Interviewer: An exposed strand edge needs hydrogen-bond partners, while the helix beside it mixes charged and greasy side chains. How does an 83-residue minibinder satisfy both? The target is a predicted amidohydrolase from Gammaproteobacteria, possibly just one domain of it.

Target sequence: MNNEKITFSLVQYPSVKGDIQKNLINHLENIKLSADYGADVVIFPELSLTGYELEIASQLAIDDTSSIISELSQAAIDNHVVIVSGAPLISGSDKPYIGAFISYPSGKTDFYRKQYLHAGEDNFVSAGSENYCFEIKGKKLFLGICADFTCSQHWLDANSAQADIYLSSVLISQNGFEHDSKILKQKAIEHNLNIVMTNYIGETGGWFSNGNSRVWDSNGNVCISANDADPCLVLCTISNDNISGRIINITKNFTR

Starting binder: MNLFRFSAAQRAQLKAADDEIADAMEAAGAKVKQIAVDIEFGEDEDGRPLLVLTFDVIYIGDDDPDGRRRRRRFIRTIEADDD

Structure prediction before any mutation:
């Protein structure tokens, strides 16, 4: 019997459009704080290092030699956490992938490329073709990026991989949230999966994000949810029999 | 939004204050659901800089079978890093 608990930190924060260095500084600070609160996995929204800024994605695309990847790798090592963060990834064409990279405390970095694009994204980005599943503390984690969760095949693949938890890094707008949350609830129930979703707050790419970073259990119950506006860490611990957690909102009021 | 860089000592003090509050609430029969922390600069009686931490705790009491959410506020201070 595996009684191991896995703790996620869902980082609900805005990104600064195209400013990878500023976003990296914010990532590193949130990673340190997440580690202090006992996170095993720190997960950021879709394209968190650049913002969801498709029109400039080709200019911002990175590859595995980028210093940003090595800085996040060092943060994973130093804080003993797995980090899931995002940026456009260089492809064999002028359309980059919508990428995630998974930085391990071992120093390993893996990559996932969004497979199922939202309508209109194919004008700016290329689709990936390979699933990504990984194991932490005996739990199998299956990674998706936003519209991946709308595709039934992605969920069938998660079941075939015997996933315990579906991870979703997203941008979900205020207008889309009711529809998308119903899909995620239905998929949790249908496929008997816990779902961990990290969303933006604020404006990005012309969208007004709805926050509500959230965990569903396999019965479709909302176990914990952030609000739609406040930057926060959603700390959630998942075991075989229990999902519990709390939200840490930290606001710093400094005069210029 | 710019994040203030906490020193390791400041992060430890924040966590210690959070733990103290959460433990006291749990000992009193509350299930803590959320802690919101507002951080501001302040000063002690001698003018030395402090960080003033306002903790707003959302909790469920053990005497509420419907799980109604309640709130309670705590204030703590920690040393401001002068580096």
């Amino acid at each position: 019997m595996n009684n191991e608990k896995i703790t996620f930190s869902l980082v609900q924060y805005p990104s600064v459009k195209g400013d990878i260095q500023k976003n990296l500084i914010n990532h590193l600070e949130n990673i340190k704080l997440s580690a202090d609160y006992g996170a095993d996995v720190v997960i950021f929204p879709e394209l968190s290092l650049t913002g969801y800024e498709l029109e400039i994605a080709s200019q911002l695309a990175i590859d595995d030699t980028s210093s940003i990847i090595s800085e996040l790798s060092q943060a994973a090592i130093d804080n003993h956490v797995v980090i899931v963060s995002g940026a456009p990834l260089i492809s064999g064409s002028d359309k980059p992938y919508i990428g995630a990279f998974i930085s391990y405390p071992s120093g390993k970095t893996d990559f996932y490329r969004k497979q199922y694009l939202h309508a209109g994204e194919d004008n700016f980005v290329s689709a990936g073709s390979e699933n990504y599943c990984f194991e932490i503390k005996g739990k199998k984690l299956f990674l998706g990026i936003c519209a991946d969760f709308t595709c039934s095949q992605h969920w069938l693949d998660a079941n075939s991989a015997q996933a315990d938890i579906y991870l979703s890094s997203v941008l979900i707008s205020q207008n889309g949230f009711e529809h998308d949350s119903k899909i995620l609830k239905q998929k949790a129930i249908e496929h008997n999966l816990n779902i961990v979703m990290t969303n933006y707050i604020g404006e990005t790419g012309g969208w007004f994000s709805n926050g509500n970073s959230r965990v569903w259990d396999s019965n479709g119950n909302v176990c914990i949810s952030a609000n739609d506006a406040d930057p926060c860490l959603v700390l959630c611990t998942i075991s075989n029999d229990n999902i519990s957690g709390r939200i840490i909102n930290i606001t710093k009021n400094f005069t210029r | 939004m710019n994040l203030f860089r906490f020193s390791a000592a400041q992060r430890a003090q924040l966590k210690a204050a959070d733990d103290e509050i959460a433990d006291a609430m749990e000992a009193a029969g509350a299930k803590v659901k959320q802690i919101a922390v507002d951080i501001e600069f302040g000063e002690d009686e001698d003018g030395r800089p402090l960080l003033v931490l306002t903790f707003d705790v959302i909790y469920i009491g053990d005497d509420d079978p419907d799980g109604r959410r309640r709130r309670r506020r705590f204030i703590r201070t920690i040393e401001a890093d002068d580096d």

Designer: The binder starts with its first strand along that edge, and its first helix and N-terminal loop on the neighboring surface. All structures and outcomes here are computed, not measured, reflecting how a model judges each variant's interface.

Interviewer: What happens with D18I, V32S and F41R?

Designer: Binder D18, in the helix, hydrogen-bonds to target Y37 and forms a salt bridge with R246. On the binder strand, V32 grazes target G245 and R246, and F41 rests on target F254. This design badly underperforms the start in silico. No reliable pose emerges, perhaps partly because isoleucine cannot make the aspartate's polar bonds.

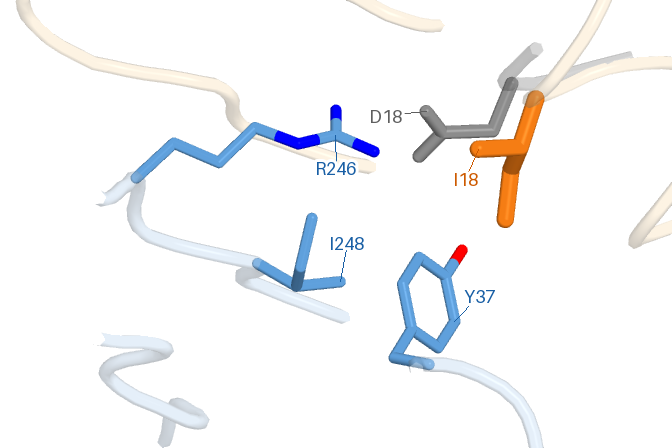
D18I overlaid on the earlier pose, with the old side chain gray, the new one orange, and target Y37, R246 and I248 blue. Throughout, dashed lines are the polar contacts of just the one model drawn; the text counts only contacts that most of the models share.

Interviewer: And L3Q, F4I and R11I?

Designer: In the binder loop, L3 touches target Y13, N26 and E29, and F4 touches target K252. Binder R11, in the helix, lies against target K32 and pairs with D36. The swaps are expected to hurt greatly. The binder's placement becomes uncertain, plausibly from losing both nonpolar packing and a salt bridge.

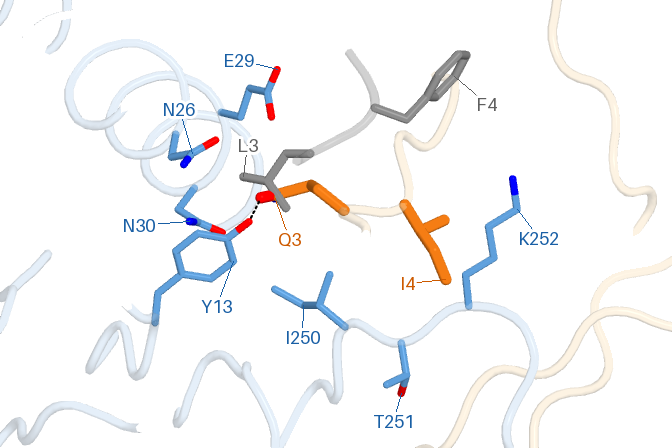
L3Q and F4I near target Y13, N26, E29 and K252.

Interviewer: What about F6M, R11D and F41L?

Designer: Loop residue F6 brushes target E29, while binder R11 and F41 meet target D36 and F254, respectively. The design underperforms by a wide margin in silico and has no dependable pose. Aspartate could repel target D36, though that swap isn't isolated.

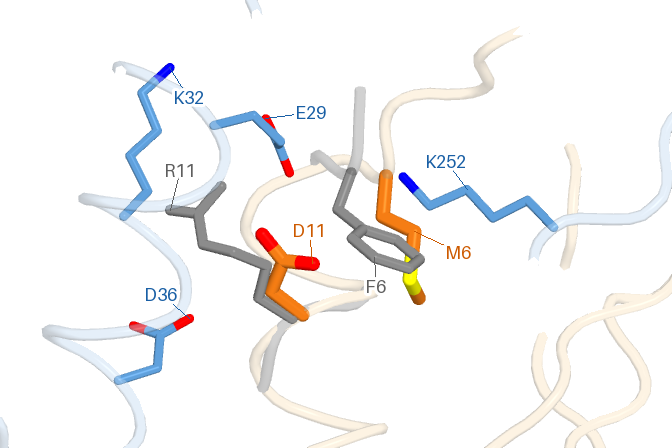
R11D and F6M on the earlier pose, with target E29, K32, D36 and K252.

Interviewer: How does L3M fare alone?

Designer: It replaces the leucine lying against target Y13, N26 and E29. This design far outperforms the start in silico and becomes the incumbent, the base for further swaps. Methionine keeps those partners, reaches target N30 and adds a backbone hydrogen bond to Y13. Its flexible, unbranched chain probably fits well enough to offset binder F4 leaving target K252 and binder A36 leaving target N249.

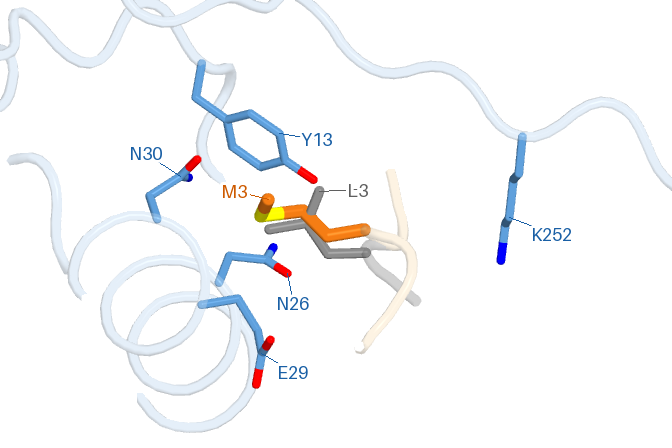
L3M among target Y13, N26, E29 and N30.

Interviewer: Suppose we add N2Q, V37Y and D38S.

Designer: Binder N2 hydrogen-bonds to target K22. On the strand, V37 pairs its backbone with target N249 and T251 and touches I250, while D38 skims target T251 and N253. Together the swaps are expected to hurt substantially. The strand slides, pairing binder Y37 with target I247 and N249 and setting it against R246 and I248. Binder Q2 and S38 make only glancing contacts. The ring may be too bulky for valine's place.

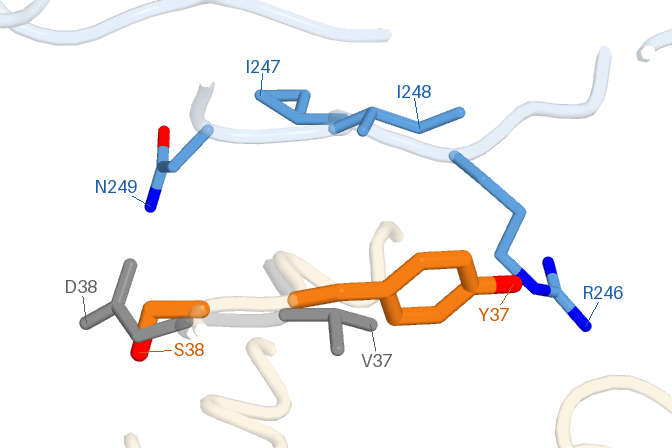
V37Y and D38S beside target R246 through N249, with the old binder overlaid on the new pose.

Interviewer: What of L14F, D18Y and E40N?

Designer: Helix residue L14 lightly contacts target L33, Y37 and I250, D18 holds target Y37 and R246, and strand residue E40 grazes target N253. In silico, the design severely underperforms the incumbent. No convincing pose remains; two new rings might crowd the helix face, and the salt bridge cannot form.

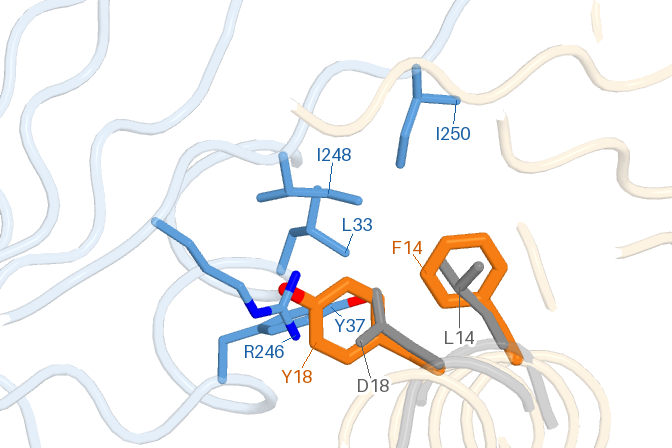
D18Y and L14F on the earlier pose, near target L33, Y37, R246 and I250.

Interviewer: And F4V, Q34L and I39V?

Designer: Binder F4 now touches target F254. Strand residue Q34 lies on target I247 and hydrogen-bonds to N249. Binder I39 contacts target I250 and F254, pairing its backbone with T251 and N253. The combination is expected to help, and all three swaps carry forward. The strand shifts by two residues, so V39 pairs with target N249 and T251, and L34 covers target G245, R246 and I247. Binder F6 and R11 gain packing against target L33, and binder L14 against target Y37. That added burial may explain the gain.

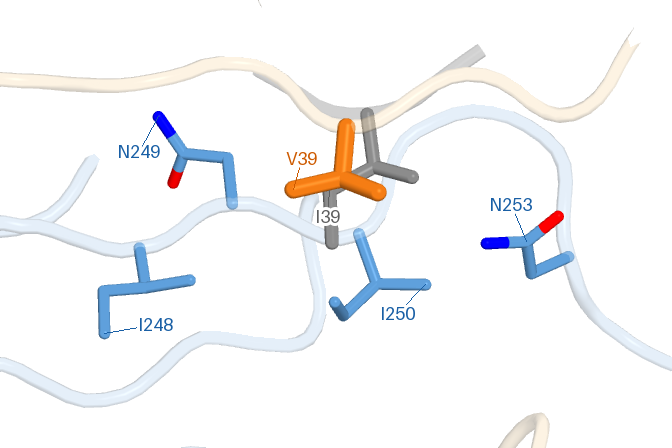
I39V with target I248, N249, I250 and N253, the old binder overlaid on the new pose.

Interviewer: Where do R5P, D18E and F41Y lead?

Designer: Loop residue R5 leans on target E29, D18 still holds target Y37 and R246, and F41 now touches target N253. The design underperforms heavily in silico. It adopts a different pose, with E18 hydrogen-bonding to target T251 and neither P5 nor Y41 keeping steady contact. Proline may constrain the loop, and glutamate may be too long for aspartate's site.

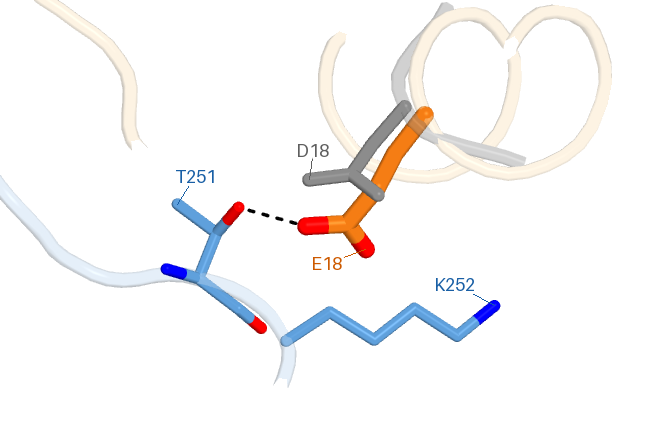
D18E near target T251 and K252, with the old binder overlaid on the new pose.

Interviewer: How about D18M, D38Y and V39F?

Designer: Binder D18 has the same partners, D38 hydrogen-bonds to target N249, and V39 sits against target I250 within the paired strand. These swaps are expected to hurt badly. The model cannot place the binder reliably, possibly because the salt bridge goes while two rings crowd the strand.

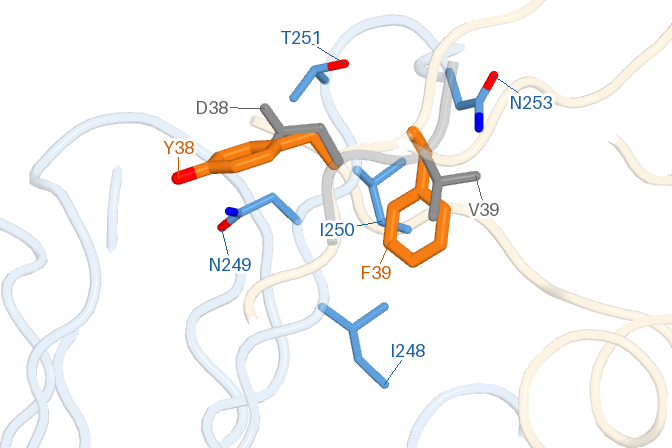
V39F and D38Y on the earlier pose, beside target N249, I250 and T251.

Interviewer: What do M1F, N2H and F41L do?

Designer: Binder M1 touches target P14, N2 brushes target Y13, and F41 meets target N253. This design greatly underperforms in silico. Although F1 spreads over target P14, I201 and P231, binder H2 has no stable partner, L41 hardly makes contact, and K33 loses its backbone bond to target G245. Extra packing at the tip apparently cannot compensate.

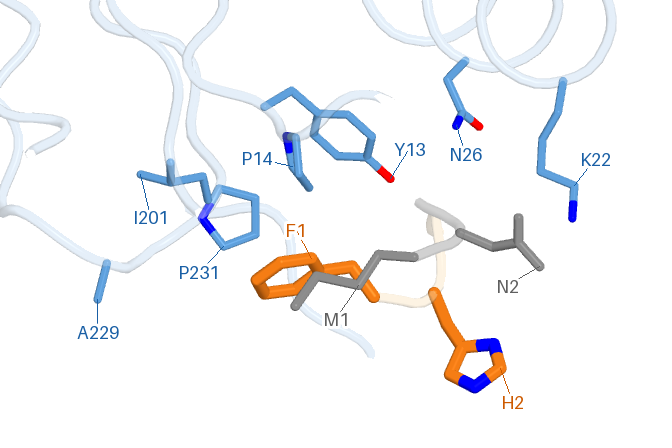
M1F and N2H with target Y13, P14, I201 and P231.

Interviewer: And N2E, M3I and V39N?

Designer: Binder N2 only skims target Y13, M3 rests on target Y13 and N26, and V39 pairs with target N249 and T251. The design outperforms the incumbent in silico and replaces it. Binder E2 makes a salt bridge and a backbone bond with target K252, I3 nestles among target Y13, P14, P231 and I250, and V4 pairs with target I250. Binder N39 hydrogen-bonds to the backbone of target N249, T251 and N253. Loop and strand now seem to clasp the same target segment, though no single swap can take the credit.

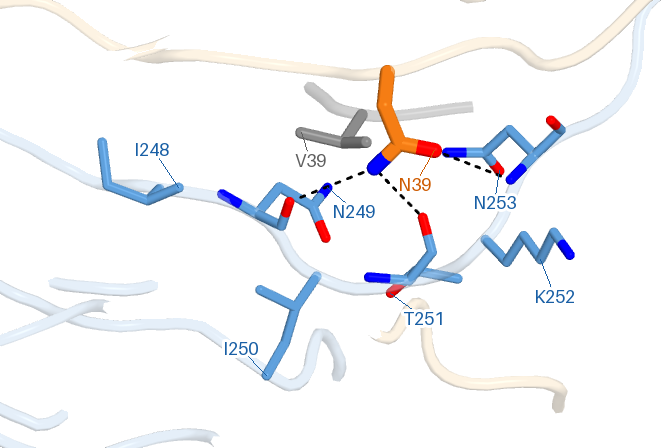
V39N alongside target I248 through N253.

Interviewer: What does D18G do by itself?

Designer: It removes the side chain linking target Y37 and R246. That is expected to hurt severely, and no trustworthy pose survives. The lone swap suggests this aspartate is an anchor, although glycine may also loosen the helix.

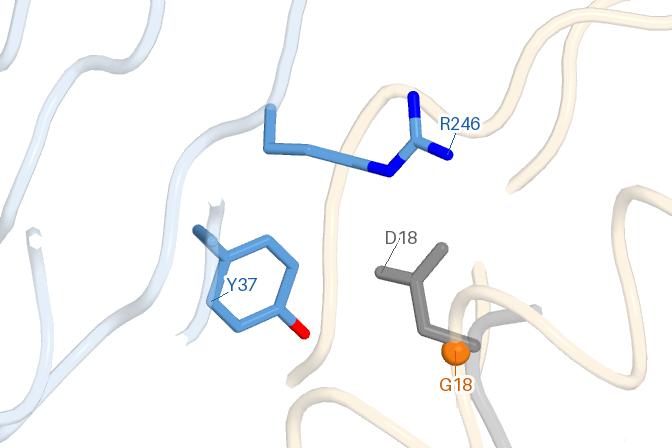
D18G on the earlier pose, facing target Y37 and R246.

Interviewer: And L34Q by itself?

Designer: The leucine covers target G245, R246 and I247. Restoring glutamine makes the design underperform sharply in silico, with no settled pose. Glutamine is compatible with the starting design, so the preference for leucine probably belongs to the shifted strand pairing.

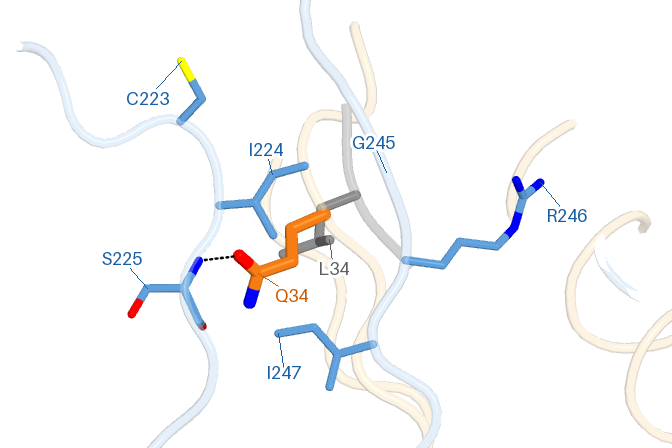
L34Q near target I224, G245, R246 and I247.

Interviewer: What comes of R11H, L34V and D38Y?

Designer: Binder R11 lies along target K32 and L33 and bridges to D36, L34 covers the same patch, and D38 bonds to target N249. The set is expected to hurt considerably. The pose shifts: H11 touches target L33 and I250, V34 retains only target R246, and Y38 grazes target F254. Binder E2 also releases target K252. Losing two salt bridges and some packing is a likely cause.

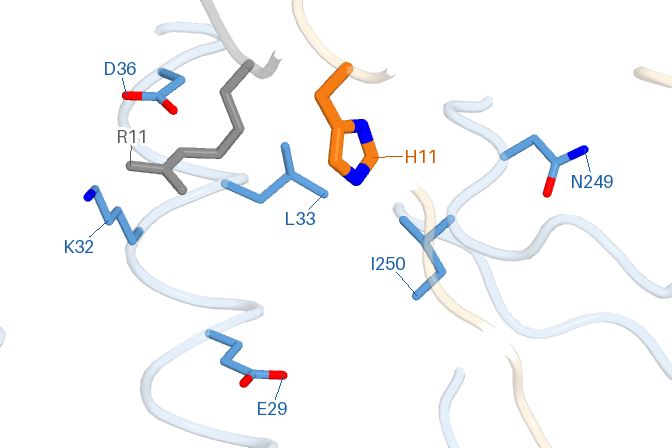
R11H with target K32, L33, D36 and I250.

Interviewer: What if R11H comes with L34H and I35N?

Designer: Binder R11 and L34 start as before, while I35 pairs with target G245 and I247 and rests against R246. In silico, this underperforms by a long way. Binder N35 preserves those contacts and H34 meets target I224 and I247, but H11 keeps only target L33, and E2 again loses target K252. Histidine, shorter and mostly neutral, seems a poor substitute for arginine.

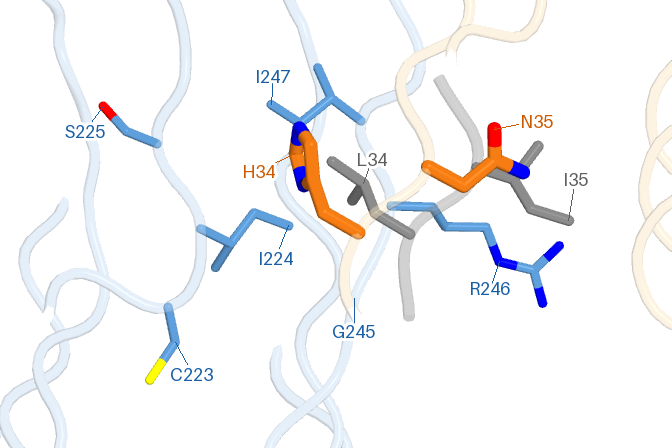
L34H and I35N beside target I224, G245, R246 and I247.

Interviewer: How do I3L, D18E and I21A fare?

Designer: Binder I3 sits among target Y13, P14, P231 and I250, D18 holds target Y37 and R246, and helix residue I21 has no lasting target contact. The swaps are expected to hurt greatly. With no credible pose, contacts cannot explain why, though keeping the negative charge at binder position 18 evidently isn't enough.

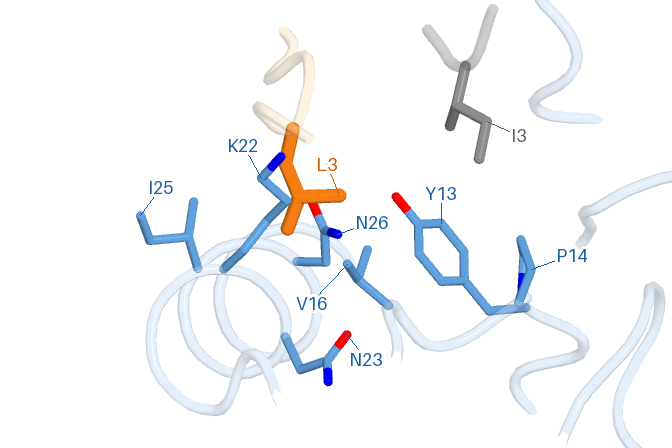
I3L on the earlier pose, near target Y13, P14, I25 and N26.

Interviewer: And I3L with D38Q and N39I?

Designer: Binder I3 occupies that same pocket, D38 bonds to target N249, and N39 bonds to the target backbone. The design strongly underperforms in silico. Binder Q38 keeps its partner, but L3 retains only target Y13 and P231, and I39 merely skims the strand. Leucine's different branching may fit less well, and isoleucine's side chain cannot supply asparagine's hydrogen bonds.

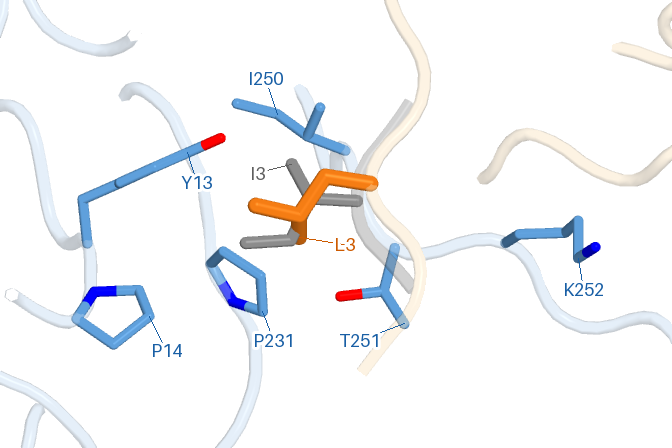
I3L among target Y13, P14, P231 and I250.

Interviewer: Which design is best overall?

Designer: The incumbent carrying N2E, L3I, F4V, Q34L and I39N relative to the start. It far outperforms the starting binder in silico, and its interface is confidently predicted.

Final binder: MEIVRFSAAQRAQLKAADDEIADAMEAAGAKVKLIAVDNEFGEDEDGRPLLVLTFDVIYIGDDDPDGRRRRRRFIRTIEADDD

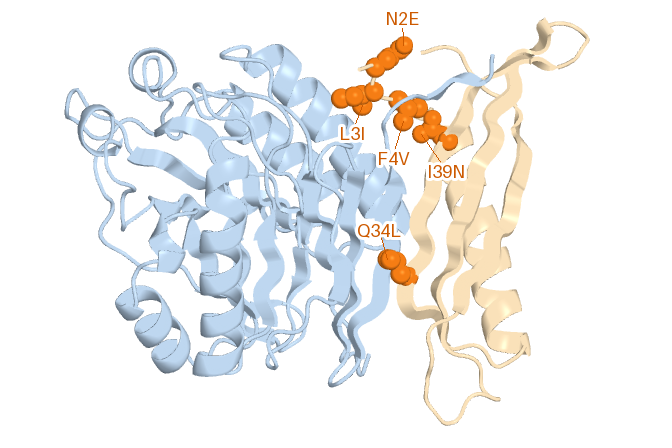
The final complex, with the target pale blue, the binder pale orange and side chains that differ from the start as orange spheres.

Interviewer: So what does this target want from a binder?

Designer: The predictions favor a strand whose backbone, at binder positions 33, 35, 37, 39 and 41, bonds along target G245 through T255. In that alignment they favor leucine at 34 for packing and asparagine at 39 for hydrogen bonds, with binder D38 meeting target N249 and binder F41 against target F254.

On the binder helix, they favor a short acid at 18 for target Y37 and R246, and a long positive side chain at 11 for target D36. In the loop, the preferred combination has an acid at 2 for target K252, isoleucine at 3 for the nonpolar pocket around target Y13 and P231, and valine at 4 against target I250.

They argue against giving up binder D18 or making position 34 polar in this alignment, the two warnings backed by single swaps. Less directly, they also disfavor removing the charge at binder position 11, replacing F41, or putting aromatic rings at 37 through 39.